How can an antibody grip a surface where oily and charged groups lie side by side? This site on a BolA family protein from Halobacteria mixes hydrophobic side chains with acids, bases and histidines across helices, strands and loops. Covering the nonpolar parts means displacing water from their polar neighbors, which then need new partners.

Target sequence: MDSAEVEAQIESEIPDATATVSLPRTPDENHEDSHFAAVIVSPAFENKSLVEQHELVYDALGDAMTTEIHALEMKTYTPDEYDQTASVE

Starting antibody Fv: VH: QVQLVQSGAEVKKPGSSVKVSCKASGGTFSIYFMHWVRQAPGQGLEWMGEIFPLRDITDYNQRFKGRVTITADESTSTAYMELSSLRSEDTAVYYCARGLNPYYTGVLDIWGQGTLVTVSS VL: DIVMTQTPLSLSVTPGQPASISCRSSQSLLNIFGSFSLHWYLQKPGQSPQLLIYEASNRASGVPDRFSGSGSGTDFTLKISRVEAEDVGVYYCMQHLAFTITFGQGTKLEIK

Co-folded model of the target and the binder:
Amino acid sequence: MDSAEVEAQIESEIPDATATVSLPRTPDENHEDSHFAAVIVSPAFENKSLVEQHELVYDALGDAMTTEIHALEMKTYTPDEYDQTASVE
Amino acid sequence: QVQLVQSGAEVKKPGSSVKVSCKASGGTFSIYFMHWVRQAPGQGLEWMGEIFPLRDITDYNQRFKGRVTITADESTSTAYMELSSLRSEDTAVYYCARGLNPYYTGVLDIWGQGTLVTVSS
Amino acid sequence: DIVMTQTPLSLSVTPGQPASISCRSSQSLLNIFGSFSLHWYLQKPGQSPQLLIYEASNRASGVPDRFSGSGSGTDFTLKISRVEAEDVGVYYCMQHLAFTITFGQGTKLEIK
């Protein structure tokens, strides 16, 4: 899978989600495989713990988490949380 | 709440191997990255590698050139670091450290008490 | 590897006075989350390191508010507004923007 395919699967499985997926770090000869980092915004995260939010993302990716994705780092937000990060400057 | 308890000090000869254990108590073990960091006497900190126990995903500092192996046993909530082909410059305190957040590597929050490994003839 | 350079390597501070420690990285530490993968640790004499500041400016749980972190890009600063006796030890900056974690050389803080 590439970053766009990871984005599309998250967005299709989690209600009203926006996912931005990229490489977490500059690639090197030992890390050319499927390492991803994601920022995910969805109202589905409301009233959920951080662990519950991350499990929703893992569930959305399903078998890809065991076969195609080597590592996934993530930050999850509700829409209100995300808007507040943009407006705090 | 979460504590990391390491195995005791060891004295080793050059050319041998050492395996240090790090047992986590409290909290969920498998969803946090576990790191290994060493400190030679009077020196700074040197990262050796990490493991994500849930997926058995490891990453190593290339400086050790395949001499380090990091493993985890989810059933006992224990991580291990094995360093082979020991040299005198491997004399150090070896720390395990757990990541701050689940599913995210980077920030080393909880540290073990350290394990002194002395390599001498 | 990303090189982390701390200055000064040691400092002596009168109790109640401020202290400032600089950390410079060989490349920008801005990550894809829009934060900086730069963290500060204190190792008190005879103890394991402990987290003080993560992502440049966030205090870890239980860390007094006299500790603050700032900076961006390649230049970061740890400040102690009023040094206390329990603040003695070696301070390290650490980066995890690259896959290989690296630390600064350490800054030894002493009370004079």
């Amino acid at each position: 899978m590439d970053s766009a395919e990871v984005e599309a699967q998250i967005e299709s499985e989690i209600p009203d989600a926006t996912a931005t997926v990229s490489l977490p770090r500059t690639p090197d000869e030992n890390h050319e495989d499927s390492h991803f980092a994601a920022v995910i915004v969805s109202p589905a995260f409301e009233n959920k713990s951080l662990v519950e939010q991350h499990e929703l993302v893992y569930d959305a990716l399903g078998d890809a988490m065991t076969t195609e994705i080597h590592a996934l780092e993530m930050k999850t937000y509700t829409p209100d949380e995300y808007d507040q990060t943009a407006s705090v400057e | 709440q979460v504590q990391l308890v390491q195995s005791g000090a060891e004295v080793k000869k050059p050319g041998s191997s050492v395996k240090v254990s790090c047992k986590a108590s409290g909290g969920t073990f498998s969803i946090y990255f576990m790191h290994w960091v060493r400190q030679a006497p009077g020196q700074g900190l040197e990262w050796m590698g990490e493991i994500f126990p849930l997926r058995d995903i490891t990453d190593y500092n290339q400086r050790f050139k395949g001499r380090v192996t990091i493993t985890a046993d989810e059933s006992t909530s224990t991580a291990y670091m094995e360093l082979s082909s020991l040299r005198s410059e491997d004399t150090a305190v070896y720390y395990c450290a757990r990541g701050l957040n689940p599913y995210y590597t980077g920030v080393l929050d909880i540290w073990g008490q350290g394990t002194l490994v002395t390599v001498s003839s | 590897d990303i090189v982390m350079t701390q200055t000064p390597l040691s400092l002596s501070v009168t109790p109640g006075q401020p202290a400032s420690i600089s950390c410079r990285s060989s490349q920008s530490l801005l990550n894809i989350f829009g934060s900086f993968s730069l963290h500060w640790y204190l190792q008190k004499p005879g103890q394991s390191p402990q987290l003080l500041i993560y992502e440049a400016s966030n205090r870890a749980s239980g860390v007094p508010d006299r500790f603050s972190g700032s900076g961006s890009g390649t230049d970061f600063t740890l400040k102690i507004s009023r040094v206390e006796a329990e603040d003695v030890g070696v301070y390290y900056c650490m980066q995890h923007l690259a896959f290989t974690i690296t630390f600064g050389q350490g800054t030894k803080l002493e009370i004079k």

All structures and outcomes here are computed, with each effect inferred by comparing modelled interfaces and none measured. Binder residues are marked HC (heavy chain) or LC (light chain) and numbered sequentially along each chain; unmarked residues are the target's.

What happens with HC V107→I and LC L97→Y, where the valine has no steady target contact and the leucine only grazes R25?

Prediction: Expected binding is about the same. HC I107 makes no steady contact either, and LC Y97 still only grazes R25. HC P102 gains packing on V51 and a backbone hydrogen bond to H54, to no evident benefit. Neither substitution is kept.

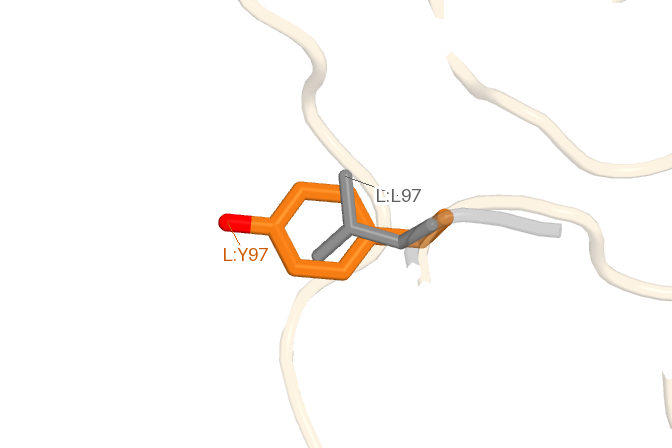
LC L97→Y, old side chain gray and new orange, with no target residue (blue in other close-ups) near enough to draw. The close-ups each come from a single predicted structure, whose polar contacts are dashed; the text counts only contacts that most of the models share.

What does LC L97→Y do alone, at the fringe of R25?

Prediction: Predicted affinity holds level, and the starting design stays. The tyrosine hardly reaches R25, so its ring probably has little to add. HC I31 loses its contact with V51.

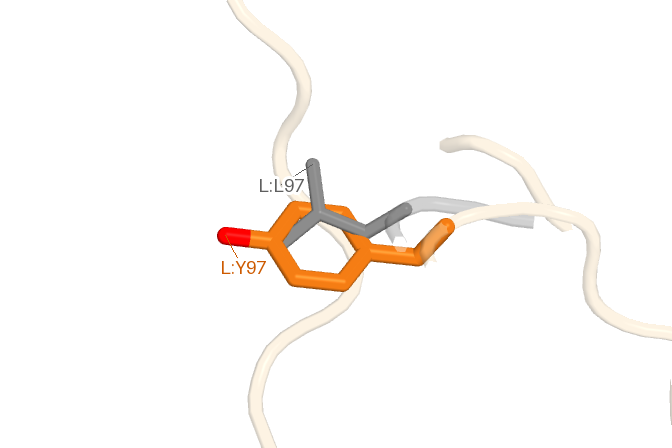
LC L97→Y, with no target residue close enough to show.

HC D59 hydrogen-bonds to H31 and rests against it, while HC Y104 lies against E73. What follows from HC D59→S with HC Y104→K?

Prediction: This design is predicted to bind worse and is dropped. Its placement on the target is too uncertain to read contacts from. Serine may be too short to reach H31, but the lysine could equally be responsible.

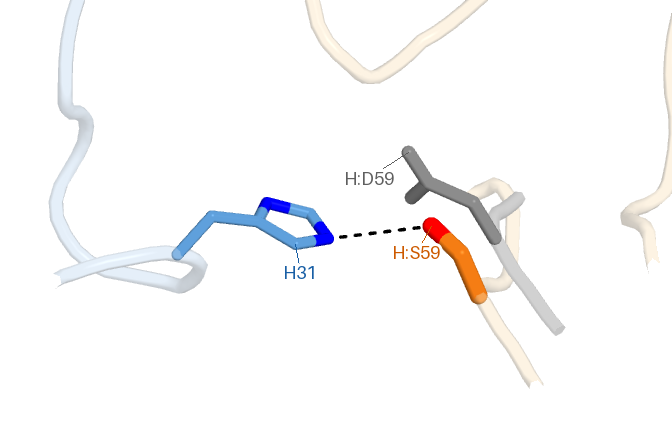
HC D59→S beside target H31.

HC R55 leans on M65 and hydrogen-bonds to the backbone of M65 and I69. How does HC R55→Y fare?

Prediction: The substitution is computed to be neutral and is not kept. The tyrosine lies against Y58, M65 and T66, and this broader packing plausibly offsets the lost hydrogen bonds.

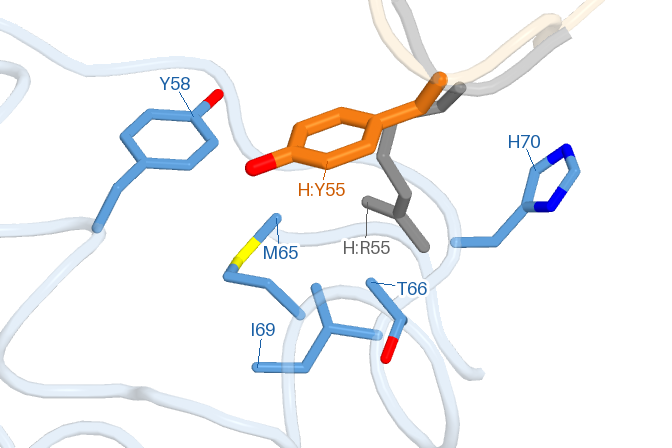
HC R55→Y among target Y58, M65, T66, I69 and H70.

HC Y103 sits against H54 and Y58, and LC E55 forms a salt bridge with K75. What comes of HC Y103→V with LC E55→S?

Prediction: The result is a poorer predicted binder, so the starting design remains. No reliable binding geometry emerges. Removing an aromatic ring and a charge partner together may leave too little to hold the antibody in place, though their effects cannot be separated.

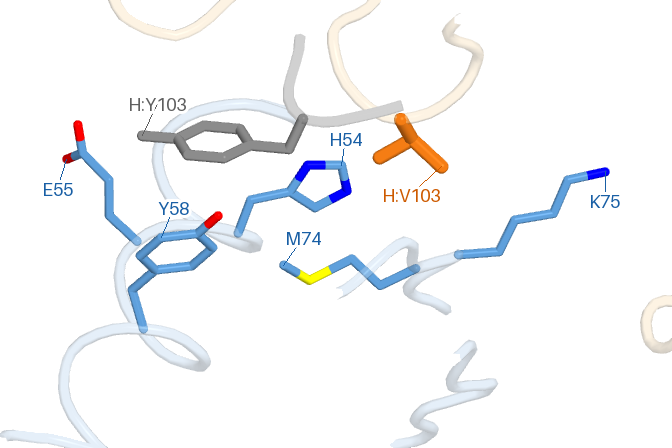
HC Y103→V laid onto the earlier design's pose, near target H54, E55, Y58, M74 and K75.

LC H96 rests against R25. What is the effect of LC H96→Q?

Prediction: Predicted affinity is essentially unchanged, and the histidine stays. Glutamine only brushes R25, while HC T105 picks up contact with E73. The two shifts may cancel, or both may matter little.

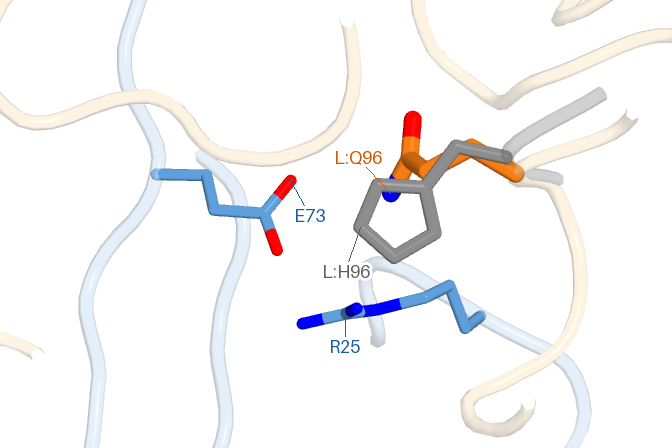
LC H96→Q with target R25 and E73.

What if HC Y103→D puts an acid in the third heavy-chain loop, replacing the ring that touches H54 and Y58?

Prediction: This is expected to be a stronger binder and becomes the best design so far. The aspartate packs against L50 and K75 and hydrogen-bonds to H54 and the backbone of T76, while its own backbone bonds to K75. Elsewhere, HC T28 meets V51, HC F52 meets Y58 and HC R55 meets T66, though LC E55 loses its salt bridge with K75. A compact carboxylate seems to suit these hydrogen-bond donors better than a bulky ring does.

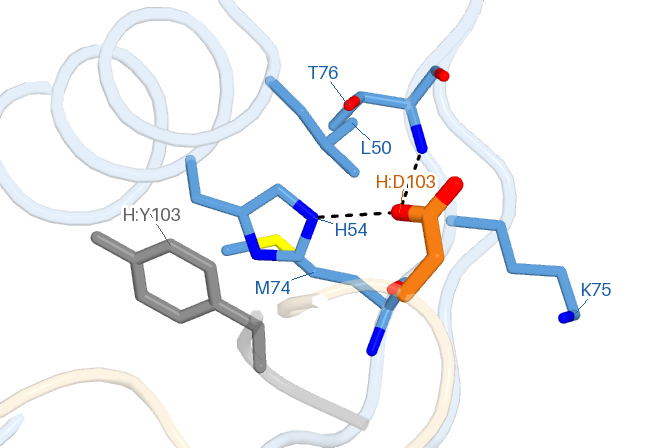
HC Y103→D, the old binder laid onto the new pose, with target L50, H54, M74, K75 and T76.

HC R55 now touches M65 and T66, and HC T105 hydrogen-bonds to R25 and E73 while resting on the latter. What do HC R55→Y and HC T105→R do together?

Prediction: Predicted affinity rises sharply, and both substitutions are carried forward. HC Y55 spans Y58, M65 and T66. HC R105 packs against E73 and forms a salt bridge with it, despite lying near the like-charged R25. Because the tyrosine alone is neutral in the starting design, the salt bridge is a plausible source of the gain, but no design isolates it.

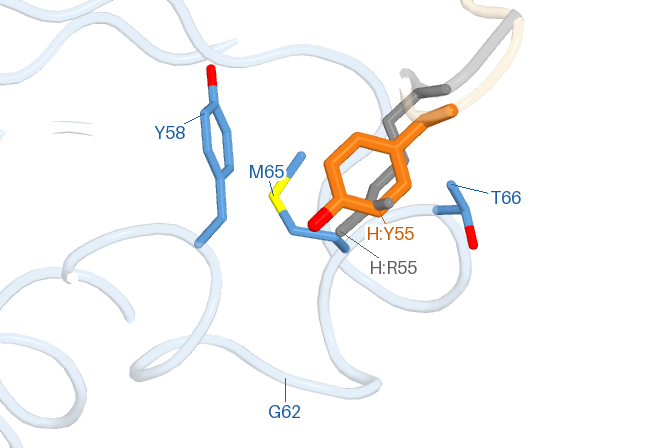
HC R55→Y near target Y58, G62, M65 and T66.

HC D103 engages L50, H54, K75 and T76, while HC Y104 just skims K75. How does the design respond to HC D103→Y with HC Y104→W?

Prediction: It is predicted to bind far worse, and the pair is discarded. HC Y103 contacts H54, Y58 and M74, and HC W104 covers E73, M74 and K75. The aspartate's hydrogen bonds vanish, as do the contacts of HC T28 with V51, HC F52 with Y58 and LC H96 with R25. Aromatic packing apparently cannot replace the polar network, and the tryptophan may add a cost of its own.

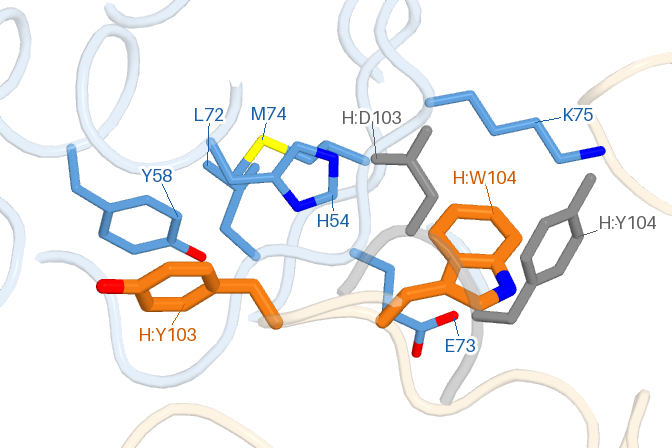
HC D103→Y and HC Y104→W, the old binder laid onto the new pose, with target H54, Y58, E73, M74 and K75.

LC I32 rests on A37, and LC A98 scarcely reaches R25. What about LC I32→V with LC A98→Y?

Prediction: The pair is computed to be unfavorable and is not kept. The valine contacts P24 instead, the tyrosine lies on P24 and R25, and LC F33 gains A37 and E73. However, LC H96 loses its packing and backbone hydrogen bond with R25, and HC I57 leaves A71. The added ring may disturb an arrangement that already suits R25.

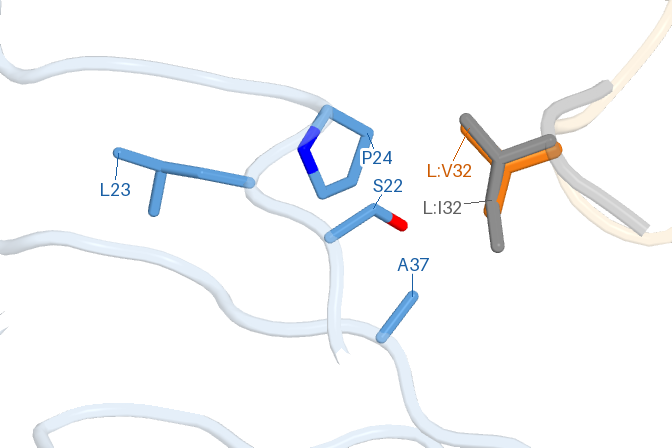
LC I32→V near target S22, L23, P24 and A37.

HC F52 lies against Y58. What does the larger ring of HC F52→W bring?

Prediction: Predicted affinity falls, so phenylalanine stays. Tryptophan keeps Y58 and adds M65, but HC T28 parts from V51 and HC I57 from A71. Its bulk probably shifts the surrounding loops off their contacts.

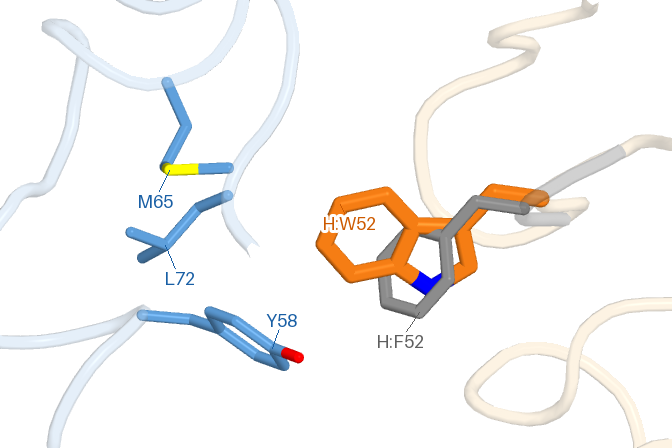
HC F52→W with target Y58, M65 and L72.

LC L97 and LC A98 each make only glancing contact with R25. How do LC L97→F and LC A98→I fare?

Prediction: This design is expected to be a weaker binder and is set aside. The isoleucine packs against R25, while the phenylalanine finds no steady partner. HC Y32 gains V51 and LC F33 gains E73, but HC D59 loses its hold on H31 and HC I57 leaves A71. Extra bulk in this loop may again be unsettling other contacts.

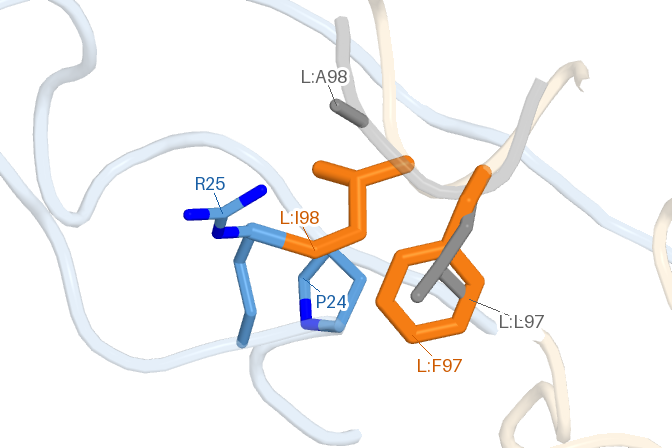
LC A98→I and LC L97→F, the old binder laid onto the new pose, beside target P24 and R25.

What does LC I32→V do by itself, shortening the side chain that rests on A37?

Prediction: The design is predicted to bind about as well, and isoleucine is retained. Valine moves to P24, which LC F99 gives up, and LC F33 takes over A37. HC Q62 and HC K65 gain hydrogen bonds to N30. This tolerance points to LC A98→Y as the likelier liability in the earlier pair.

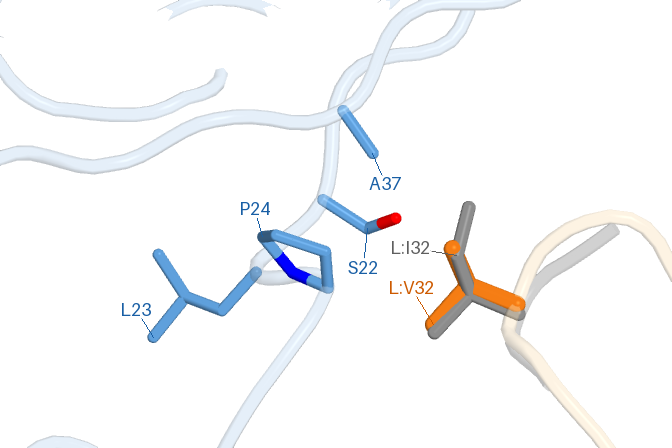
LC I32→V alongside target S22, L23, P24 and A37.

HC Y55 covers Y58, M65 and T66, and LC I32 touches A37. What happens when HC Y55→A accompanies LC I32→V?

Prediction: This is a poorer predicted binder and is not carried forward. Alanine retains only M65. The valine again contacts P24, LC F33 gains A37 and HC Y32 gains V51. Since the valine alone is neutral, the cost most likely comes from removing the ring that reaches Y58 and T66.

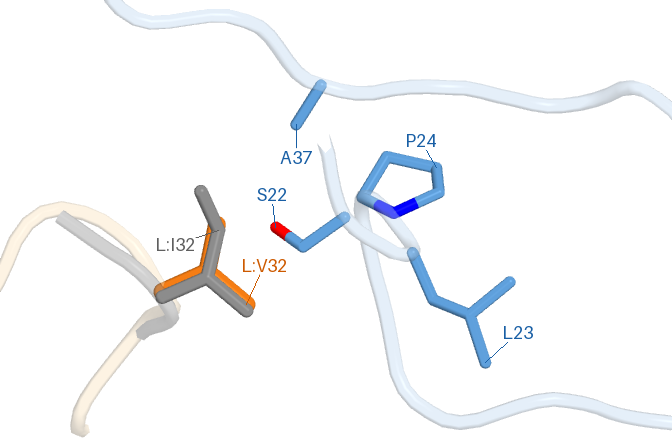
LC I32→V with target S22, L23, P24 and A37.

In the second heavy-chain loop, HC L54 touches Y58, and HC I57 touches H70 and A71. What follows from HC L54→K with HC I57→Q?

Prediction: The pair is computed to be favorable and gives the new best design so far. Lysine keeps the Y58 contact and adds a salt bridge with target E55. Glutamine stays against H70 and hydrogen-bonds to the backbone of M65, I69 and H70. Each seems to preserve packing while supplying a matched polar tip, though neither can be credited separately.

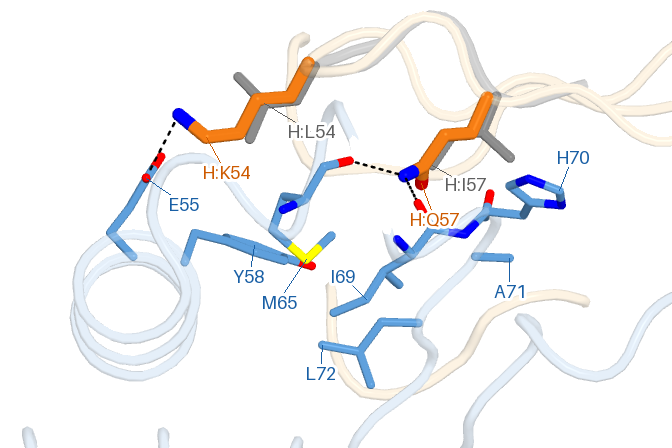
HC I57→Q and HC L54→K among target E55, Y58, M65, I69, H70 and A71.

HC Y104 makes only slight contact with K75. What does removing its hydroxyl through HC Y104→F do?

Prediction: Predicted affinity stays about the same, and tyrosine is kept. Phenylalanine brushes K75 just as lightly, suggesting that the hydroxyl contributes little.

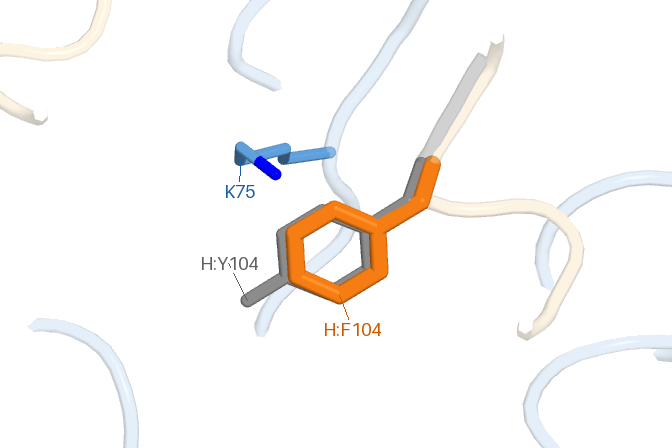
HC Y104→F beside target K75.

HC F52 rests on Y58, and LC G34 has no steady target contact. What is the effect of HC F52→Y with LC G34→A?

Prediction: This design is expected to be a much weaker binder, and neither substitution is kept. The tyrosine keeps its packing on Y58 and adds a hydrogen bond, while the alanine makes no steady contact. Around K75, HC Y104 gains packing and LC E55 regains its salt bridge, but HC D103 loses its backbone hydrogen bond. These contacts do not readily explain so large a drop. The hydroxyl may fit poorly, or the light-chain loop may need glycine's flexibility.

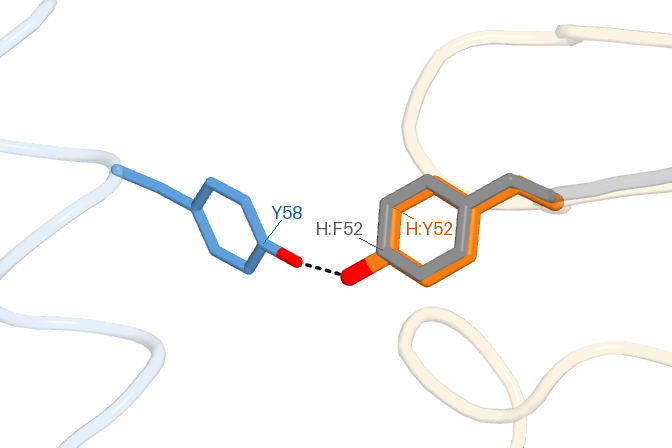
HC F52→Y beside target Y58.

The best design overall carries HC L54→K, HC R55→Y, HC I57→Q, HC Y103→D and HC T105→R, with the light chain unchanged. It is predicted to bind far better than the start, and its interface is modelled with confidence.

Final sequence: VH: QVQLVQSGAEVKKPGSSVKVSCKASGGTFSIYFMHWVRQAPGQGLEWMGEIFPKYDQTDYNQRFKGRVTITADESTSTAYMELSSLRSEDTAVYYCARGLNPDYRGVLDIWGQGTLVTVSS VL: DIVMTQTPLSLSVTPGQPASISCRSSQSLLNIFGSFSLHWYLQKPGQSPQLLIYEASNRASGVPDRFSGSGSGTDFTLKISRVEAEDVGVYYCMQHLAFTITFGQGTKLEIK

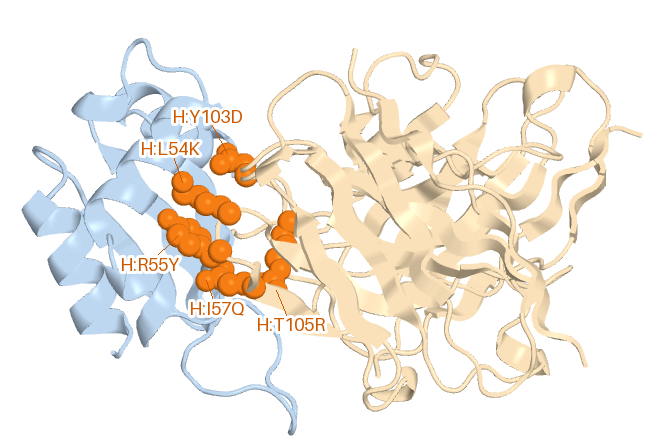
The whole final complex, target pale blue and binder pale orange, with side chains that differ from the start as orange spheres.

What does this target want from a binder? The predictions favor polar side chains that both pack and find a specific partner. In the third heavy-chain loop, that means aspartate at HC 103 for H54, K75 and T76, and probably arginine at HC 105 for E73. In the second, they favor phenylalanine at HC 52 against Y58 and a large side chain such as tyrosine at HC 55 over M65 and T66. Lysine at HC 54 and glutamine at HC 57 are favored as a pair, serving target E55 and the backbone of M65, I69 and H70.

The rest of the modelled interface is best preserved: HC D59 on H31, HC I31 on V51 and Y58, HC N101 and HC P102 on L50, hydrophobic LC 32 and LC 33 over A37 and V39, and LC H96 and LC F99 around R25. The predictions disfavor tryptophan at HC 52, alanine at HC 55 and a return to tyrosine at HC 103. On the evidence of paired substitutions only, they also discourage bulk at LC 98, HC F52→Y with LC G34→A, HC D59→S with HC Y104→K, and HC Y103→V with LC E55→S. Several larger side chains gain local contacts while predicted affinity falls, so each new contact needs weighing against those lost elsewhere.